Substitutions in a nanobody against a STAS/SEC14 domain-containing protein

The target was a STAS/SEC14 domain-containing protein from Cytophagales.

Target sequence: MTKELINPFGRVYLSIKEDSQNRLIYVNWMGYLTEENVKTGAKAYTQALADAGYNCVLNDTRLIIGSWDHSMDWVINEWAPSAAKAGLKRFAMLANPESFGESSASTFLNQLKSFEAKSFDNLETAKKWLAAYSTVK

Starting nanobody (the binder, numbered sequentially rather than by an antibody scheme): QVQLVESGGGLVQAGDSLRLSCAASGRTFSLYDVGWFRQAPGKERERVASINTSGSKTDYADSVKGRFTISRDNAKRTLYLQMNTLKPEDTAVYYCAAEDKYLGIYWGQGTQVTVSS

Predicted starting complex, target first:
């Protein structure tokens, strides 16, 4: 099951997929992101996580263009605590090396306190890391 | 970086026509995809029509196809909406908008269109 979030001009900026095989929510961000895109998207996939009863998110930022630093305060101080409350335990971030998106991801990881998070440049490595937590209750 | 000012709204009767204009100032107008949106009381804002930077591609909401025509004049930094065969359900505040792919969407202040039966 995949849900797409679309801005007012019809550009898809986030896809949200429930991956029942791996018991994770896979999210894929695309393009330039505004603060409102980040807030709306993060709330939507956090709800999907809670509805599925999963504890892991694979957050793919490889298609983000530019920085998302404009949303960092809200993501760290507002979203992350609420996501932890909704059941988020493991958060894998996919980022392209040497990108502005990787810089934002590094800043996020340095400040995050609410759940375990790690950065990856490879999808299969990220899934393996999440599998260590999603298969044991 | 771009300011948008709508004009041409008003009170009209069903079946009438109205032409909205949106004047852009600031950065170069031709760099933006632009569009018209509307919001009726108690409803969410919806896209009415959009047009790409060159004017070669347009898109319309199903509810206005065949009745409304979007156009742009890049030399005059102006976006237009020709609204024909107006219906009471077209009553809304109409906003013009410009999409900056990096900074998001710039919105105008809106102009009221009221269509009486």
């Amino acid at each position: 099951m995949t849900k797409e979030l679309i801005n007012p001009f019809g550009r898809v900026y986030l896809s949200i997929k429930e991956d029942s095989q791996n018991r994770l929510i896979y999210v894929n961000w695309m393009g330039y992101l505004t603060e409102e895109n980040v807030k709306t998207g993060a709330k939507a996939y956090t709800q999907a996580l809670a509805d599925a009863g999963y504890n892991c998110v694979l957050n793919d930022t490889r298609l983000i263009i530019g920085s998302w630093d404009h949303s960092m305060d809200w993501v760290i101080n507002e979203w992350a605590p609420s996501a932890a409350k909704a059941g988020l335990k493991r958060f894998a971030m996919l980022a392209n090396p040497e990108s502005f998106g990787e810089s934002s991801a590094s800043t996020f990881l340095n400040q995050l306190k609410s759940f375990e998070a790690k950065s990856f440049d490879n999808l299969e490595t990220a899934k393996k890391w999440l599998a260590a937590y999603s298969t044991v209750k | 970086q771009v300011q948008l000012v709508e004009s041409g709204g008003g009170l009209v009767q069903a079946g009438d026509s109205l032409r909205l204009s949106c004047a852009a100032s600031g950065r170069t107008f031709s760099l933006y995809d632009v569009g018209w949106f509307r919001q009726a009381p108690g409803k969410e804002r919806e896209r009415v029509a959009s047009i790409n930077t060159s004017g070669s591609k347009t898109d319309y909401a199903d509810s206005v196809k065949g009745r409304f025509t979007i156009s742009r004049d890049n030399a005059k930094r102006t976006l237009y909406l020709q609204m024909n065969t107006l219906k009471p359900e077209d009553t809304a505040v109409y906003y013009c908008a410009a999409e900056d792919k990096y900074l998001g969407i710039y919105w105008g202040q809106g102009t009221q269109v009221t269509v009486s039966s």

All structures and changes in binding described here were predicted by computation, and none was measured.

Mutant 1. G35A in CDR1 and S50P in CDR2 were made together on the starting design, the first incumbent. Binder G35 only grazed target F9, while binder S50 packed against the same ring. The pair was annotated as affinity-reducing in the prediction. No reliable binding arrangement emerged, and the incumbent was kept. An added methyl group may have crowded the phenylalanine, or proline may have distorted the backbone beside it, but the two effects could not be separated.

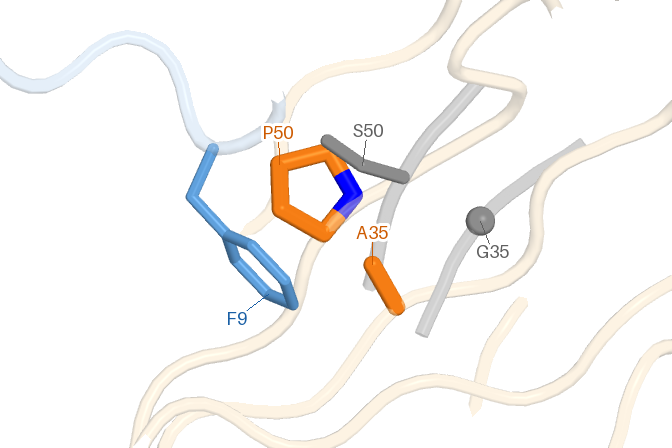
G35A and S50P beside target F9, with old side chains in gray, new ones in orange and target residues in blue. Dashes in these pictures mark polar contacts in a single prediction; a bond that most other predictions lack is treated as absent in the text.

Mutant 2. E99I replaced a CDR3 glutamate that hydrogen-bonded to target N7, packed against target F9 and formed a salt bridge with target R11. Put simply, E99I was predicted to make this binder stick to the target less tightly. The mutant could not be placed with confidence and was dropped. Isoleucine can cover an aromatic ring but offers neither a charge nor a side-chain hydrogen bond, and the starting design probably depended on those polar links.

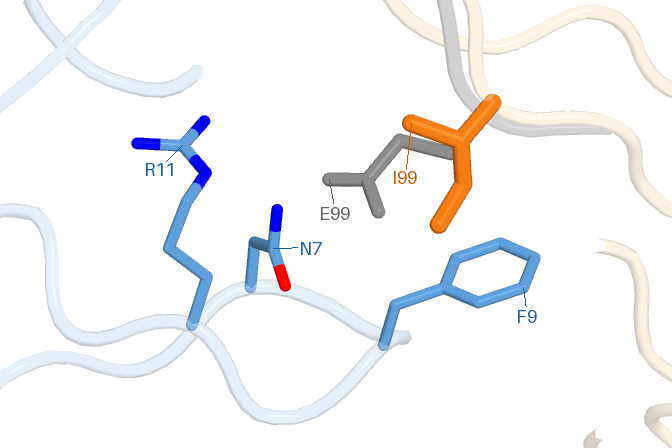
E99I with target N7, F9 and R11, the two designs superimposed.

Mutant 3. E99F put an aromatic ring in place of the same glutamate, the binder's link to target N7, F9 and R11. The E99F variant showed reduced predicted binding to the target. Its position on the target was uncertain, and the incumbent stayed. Any stacking that phenylalanine might have offered apparently did not make up for the missing carboxylate in this background.

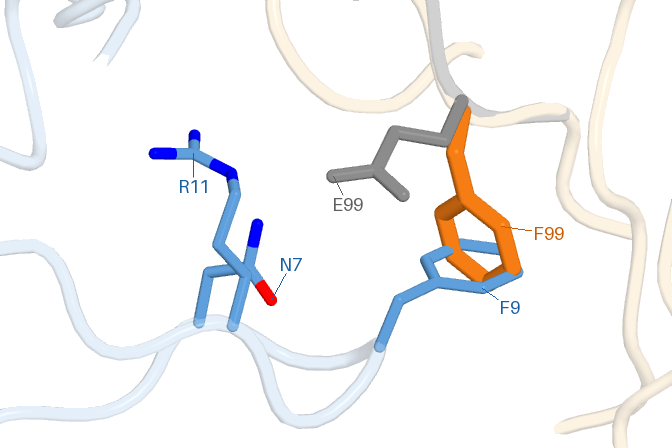
Superimposed designs showing E99F near target N7, F9 and R11.

Mutant 4. A97F enlarged a small residue at the base of CDR3 that lay against target F9. Modelled binding of the target after A97F deteriorated. There was no dependable complex to inspect, and the substitution was discarded. Alanine probably left room for the target's ring to settle against the binder, and a second ring would have competed for that space.

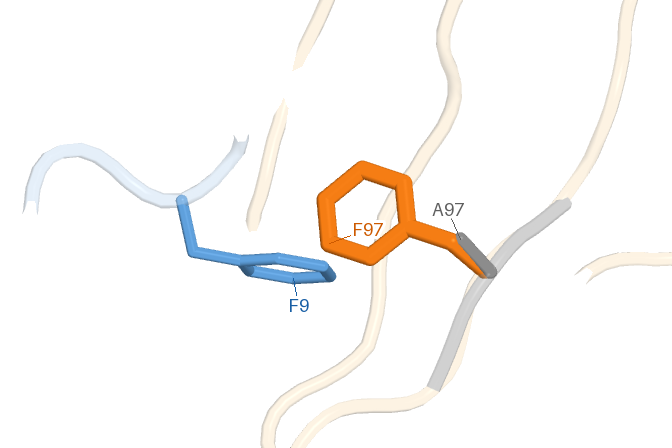
A97F and target F9, with the two designs overlaid.

Mutant 5. S50D introduced a negative charge in CDR2, where the binder's serine packed against target F9. The expected effect on affinity was detrimental. The prediction did not settle on a convincing pose, and S50 was retained. A carboxylate is costly to strip of water, and the nonpolar phenylalanine would have offered little in return.

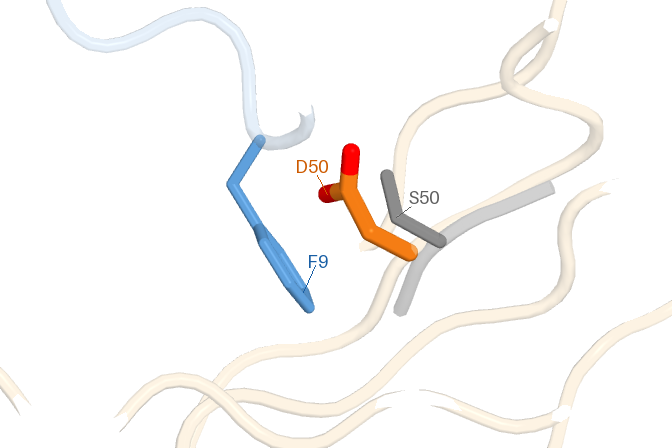
S50D next to target F9.

Mutant 6. K101L and I105V were combined in CDR3. Binder K101 rested against target Y32, and binder I105 against target P8 and F9. The computed annotation for the pair was affinity-reducing. No trustworthy interface was obtained, and neither substitution was carried forward. Valine may have covered the proline and phenylalanine less fully, while leucine removed a long, flexible, charged side chain from beside the tyrosine. Either could have been responsible.

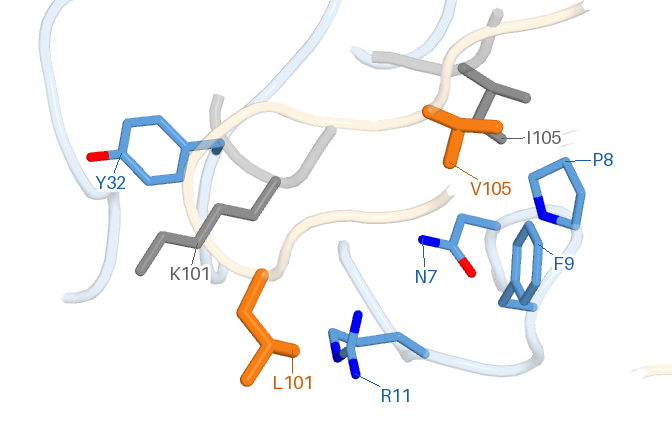
K101L and I105V with target N7, P8, F9, R11 and Y32.

Mutant 7. K101V was made alone, shortening the CDR3 side chain that lay on target Y32. In plain terms, the binder was expected to hold the target less tightly. Its placement was unreliable, so the starting design remained the incumbent. Both aliphatic replacements at position 101 had now appeared in poorer mutants, suggesting that lysine's reach or its compatibility with water was useful here.

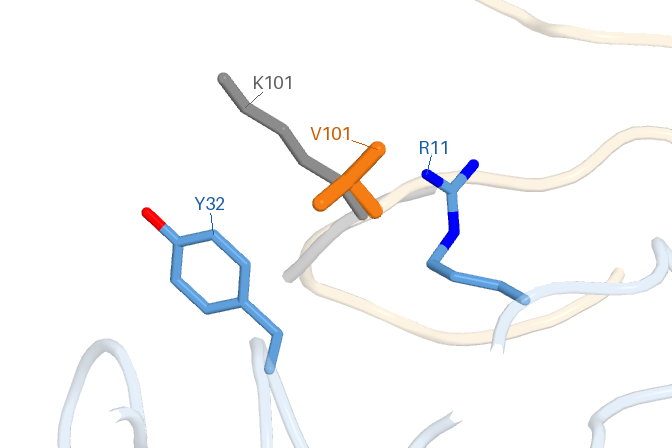
K101V near target R11 and Y32.

Mutant 8. E99L and I105V were paired in CDR3. Binder E99 had engaged target N7, F9 and R11, and binder I105 had covered target P8 and F9. This variant showed weaker binding in the prediction. It gave no credible pose and was set aside. The result resembled those of the other hydrophobic replacements for E99 in the starting design, which had no other polar contact with R11. A contribution from I105V could not be excluded.

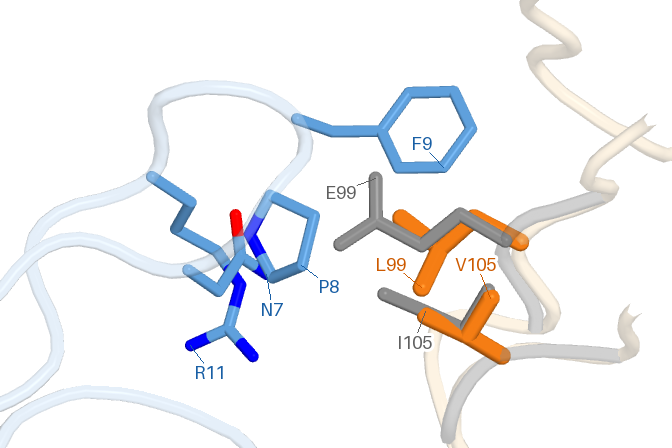
E99L and I105V with target N7, P8, F9 and R11, the two designs superimposed.

Mutant 9. L103H changed a CDR3 leucine that made only glancing contact with target T34. Predicted binding of the target after L103H improved. Binder H103 hydrogen-bonded to target R11 and packed against both R11 and Y32, while binder K101 lost its contact with Y32. Histidine combines a flat ring with a nitrogen that can accept a hydrogen bond, which plausibly suited a patch built from arginine and tyrosine. A marginal position had joined the interface, and this mutant became the incumbent.

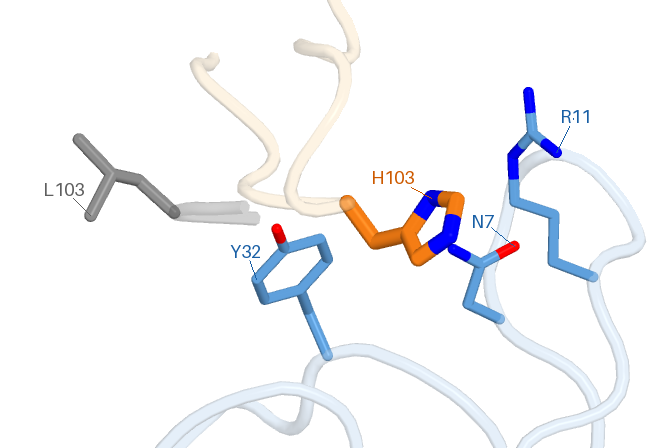
L103H with target N7, R11 and Y32, the two designs overlaid.

Mutant 10. E99I and G104K were added to the incumbent carrying H103. Binder E99 still contacted target N7, F9 and R11, whereas its CDR3 neighbor G104 scarcely reached target T34. The predicted effect on affinity was beneficial. Binder I99 packed against target F9, and binder K104 against target Y32. Binder Y102 gained a backbone-to-backbone hydrogen bond with target Y32 and packed against target I65. Along with the glutamate's polar contacts, the binder lost the packing of D33 on F9 and the hydrogen bond from H103 to R11. E99I had been unfavorable alone in the starting design, so its effect apparently depended on its surroundings. A new hold around Y32 may have made the glutamate dispensable, although neither substitution was tested alone in this background. Both passed into the new incumbent.

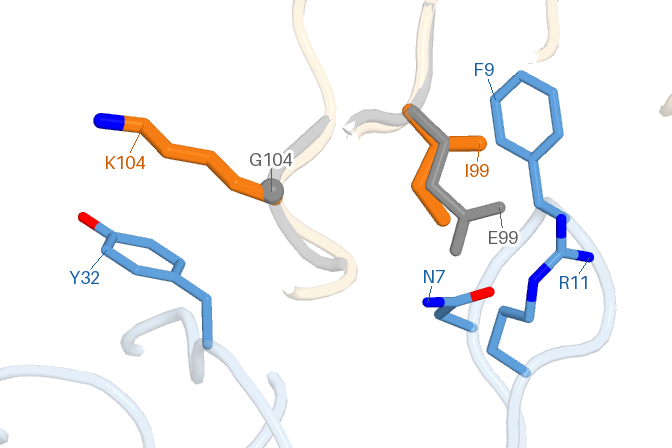
Overlaid designs showing E99I and G104K with target N7, F9, R11 and Y32.

Mutant 11. H103D placed an acid in CDR3 where the incumbent's histidine packed against target R11. The prediction annotated H103D as affinity-enhancing. Binder D103 kept that packing and formed a salt bridge with R11, and binder D100 gained a backbone hydrogen bond to the same arginine. The likely reason was charge complementarity: R11 had lost an acidic partner with E99I, and aspartate supplied one from another point on the loop. This mutant took over as the incumbent, carrying I99, D103 and K104.

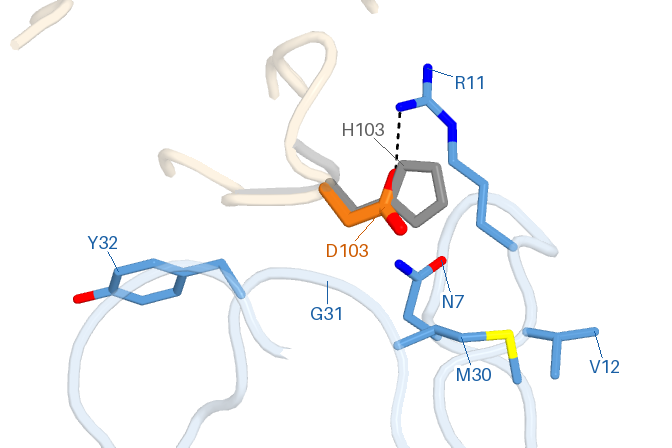
H103D with target N7, R11, V12, M30, G31 and Y32.

Mutant 12. Y102H exchanged one ring for another in CDR3. Binder Y102 shared a backbone hydrogen bond with target Y32 and packed against target I65. Put simply, the binder was predicted to stick to the target about as well as before. H102 preserved both interactions. A bond between backbones does not require a particular side chain, and the smaller ring apparently served well enough against I65. With no clear gain, the incumbent kept Y102.

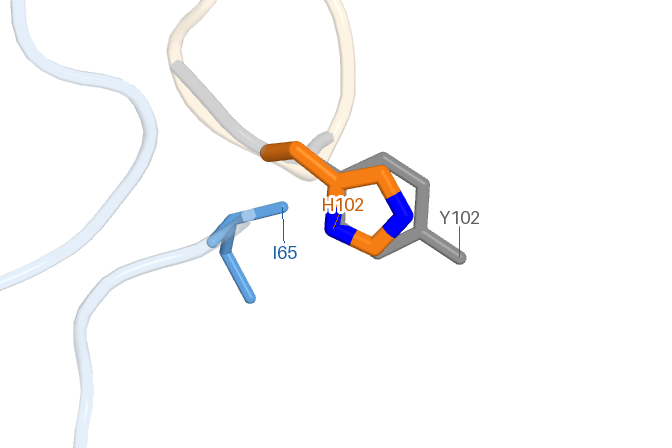
Y102H beside target I65.

Mutant 13. D103S substituted a small, neutral side chain for the CDR3 aspartate that packed against target R11 and formed a salt bridge with it. The D103S variant showed greatly reduced predicted binding. No confident complex was found, and D103 was retained. Serine is polar but has less reach than aspartate and no charge. The size of the loss suggested that the pairing with R11 had become central to this interface.

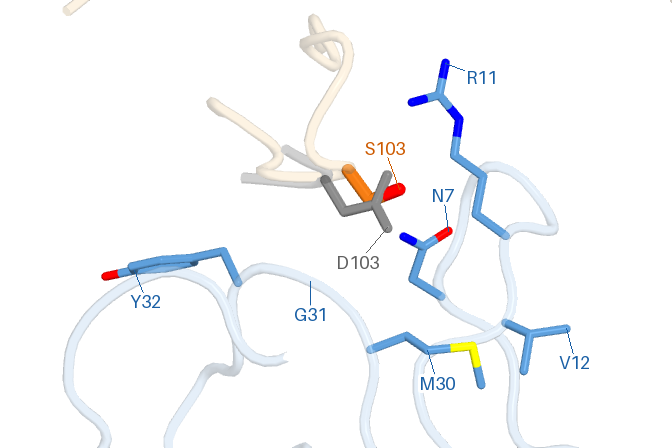
D103S with target N7, R11, V12, M30, G31 and Y32.

Mutant 14. K104I replaced the CDR3 lysine lying against target Y32 with a branched hydrophobic residue. Computed binding of the target after K104I deteriorated sharply. The binder no longer had a well-defined position, and the incumbent was unchanged. Lysine can lay its flexible chain along an aromatic ring while keeping its charged tip in water. Isoleucine may have lacked the reach, or its branching may have disfavored the loop shape at this former glycine position.

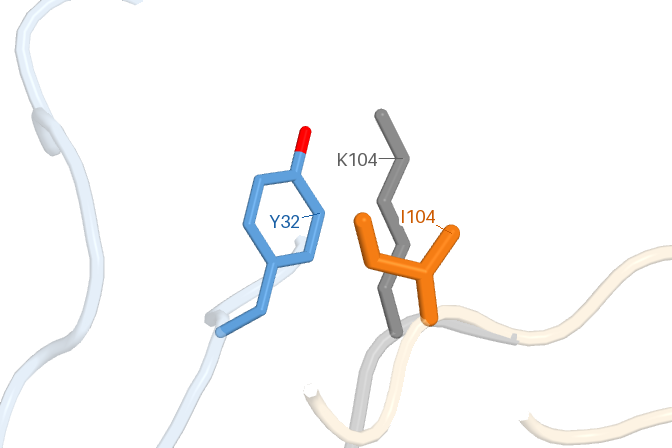
K104I next to target Y32.

Mutant 15. D100Y and I105L were made together in CDR3. Binder D100 had a backbone hydrogen bond with target R11, and binder I105 packed against target N7, P8 and F9. The expected effect on affinity was strongly detrimental. The mutant yielded no reliable pose and was not kept. Tyrosine added bulk and removed a negative charge near the arginine, while leucine altered the shape presented to P8 and F9. The loss could not be assigned to either one.

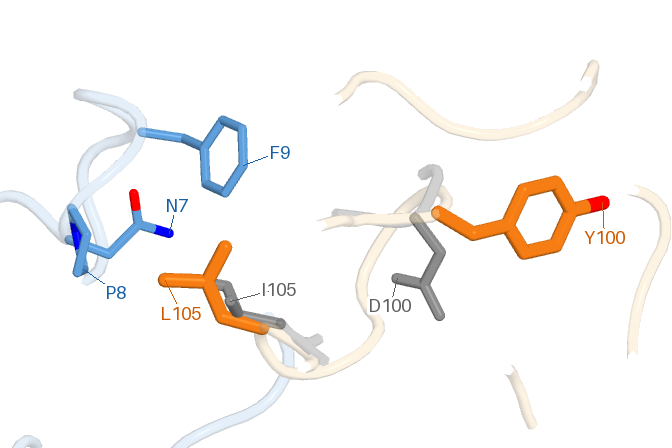
D100Y and I105L with target N7, P8 and F9, the two designs superimposed.

Mutant 16. A98W and D103L were combined in CDR3. Binder A98 just brushed target F9, and binder D103 lay against target R11 in a salt bridge. The pair was annotated as strongly affinity-reducing in the prediction. No convincing interface remained, and the incumbent stood. Restoring the original leucine left neither position 99 nor 103 acidic, which might have been enough, given the result for D103S. Tryptophan may also have disrupted the base of the loop, but it was not tested alone.

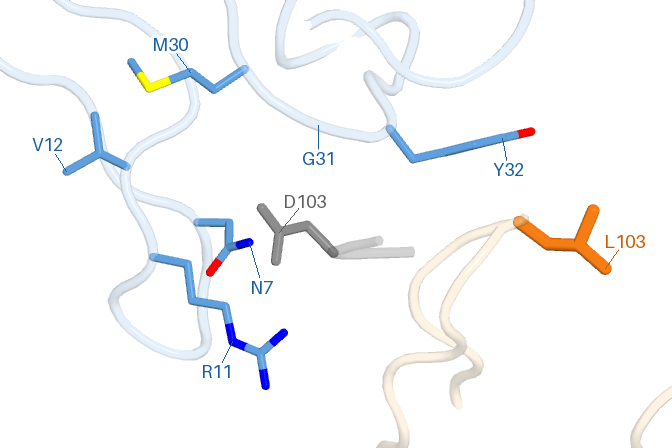
Overlaid designs showing D103L with target N7, R11, V12, M30, G31 and Y32.

The best design overall was mutant 11, which differed from the start by E99I, L103D and G104K. Its predicted binding was far better than that of the starting nanobody, and its interface was modelled with confidence.

Final sequence: QVQLVESGGGLVQAGDSLRLSCAASGRTFSLYDVGWFRQAPGKERERVASINTSGSKTDYADSVKGRFTISRDNAKRTLYLQMNTLKPEDTAVYYCAAIDKYDKIYWGQGTQVTVSS

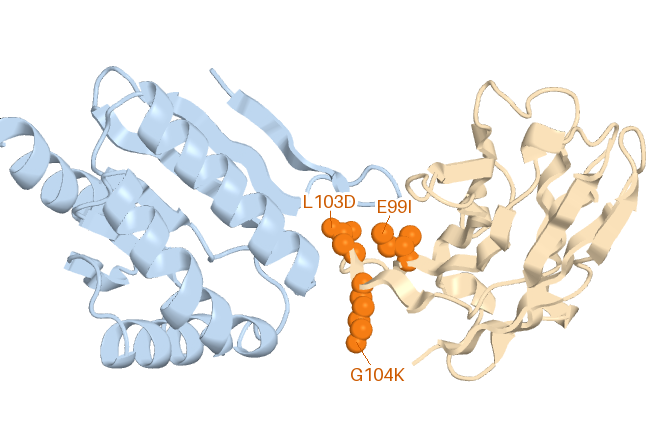
The whole final complex, with the target in pale blue, the binder in pale orange and side chains that differ from the start as orange spheres.

The predictions favored a binder that enclosed the target's P8 and F9 loop residues with closely fitting nonpolar side chains. In the final design, framework F37 and CDR3 I105 packed against both, framework W107 against P8, and A97 and I99 against F9. A small residue was preferred at binder position 97. Isoleucine at 105 was never bettered, though its replacements were tested only alongside other substitutions.

Target R11 was best served by negative charge. Binder D103 and D33 formed salt bridges with it, supported by a backbone hydrogen bond from D100 and packing from I99. Around target Y32, the predictions favored a long, flexible lysine at binder position 104 and a backbone hydrogen bond from position 102, where tyrosine and histidine packed comparably against target I65.

The predictions argued against bulk at binder position 97 or an acid at 50, both beside target F9, and against shorter branched residues in place of the lysines that met target Y32. They also disfavored removing an acidic partner of target R11 without compensation: a hydrophobic residue at binder position 99 was accommodated only when changes at 103 and 104 had brought other contacts to the interface.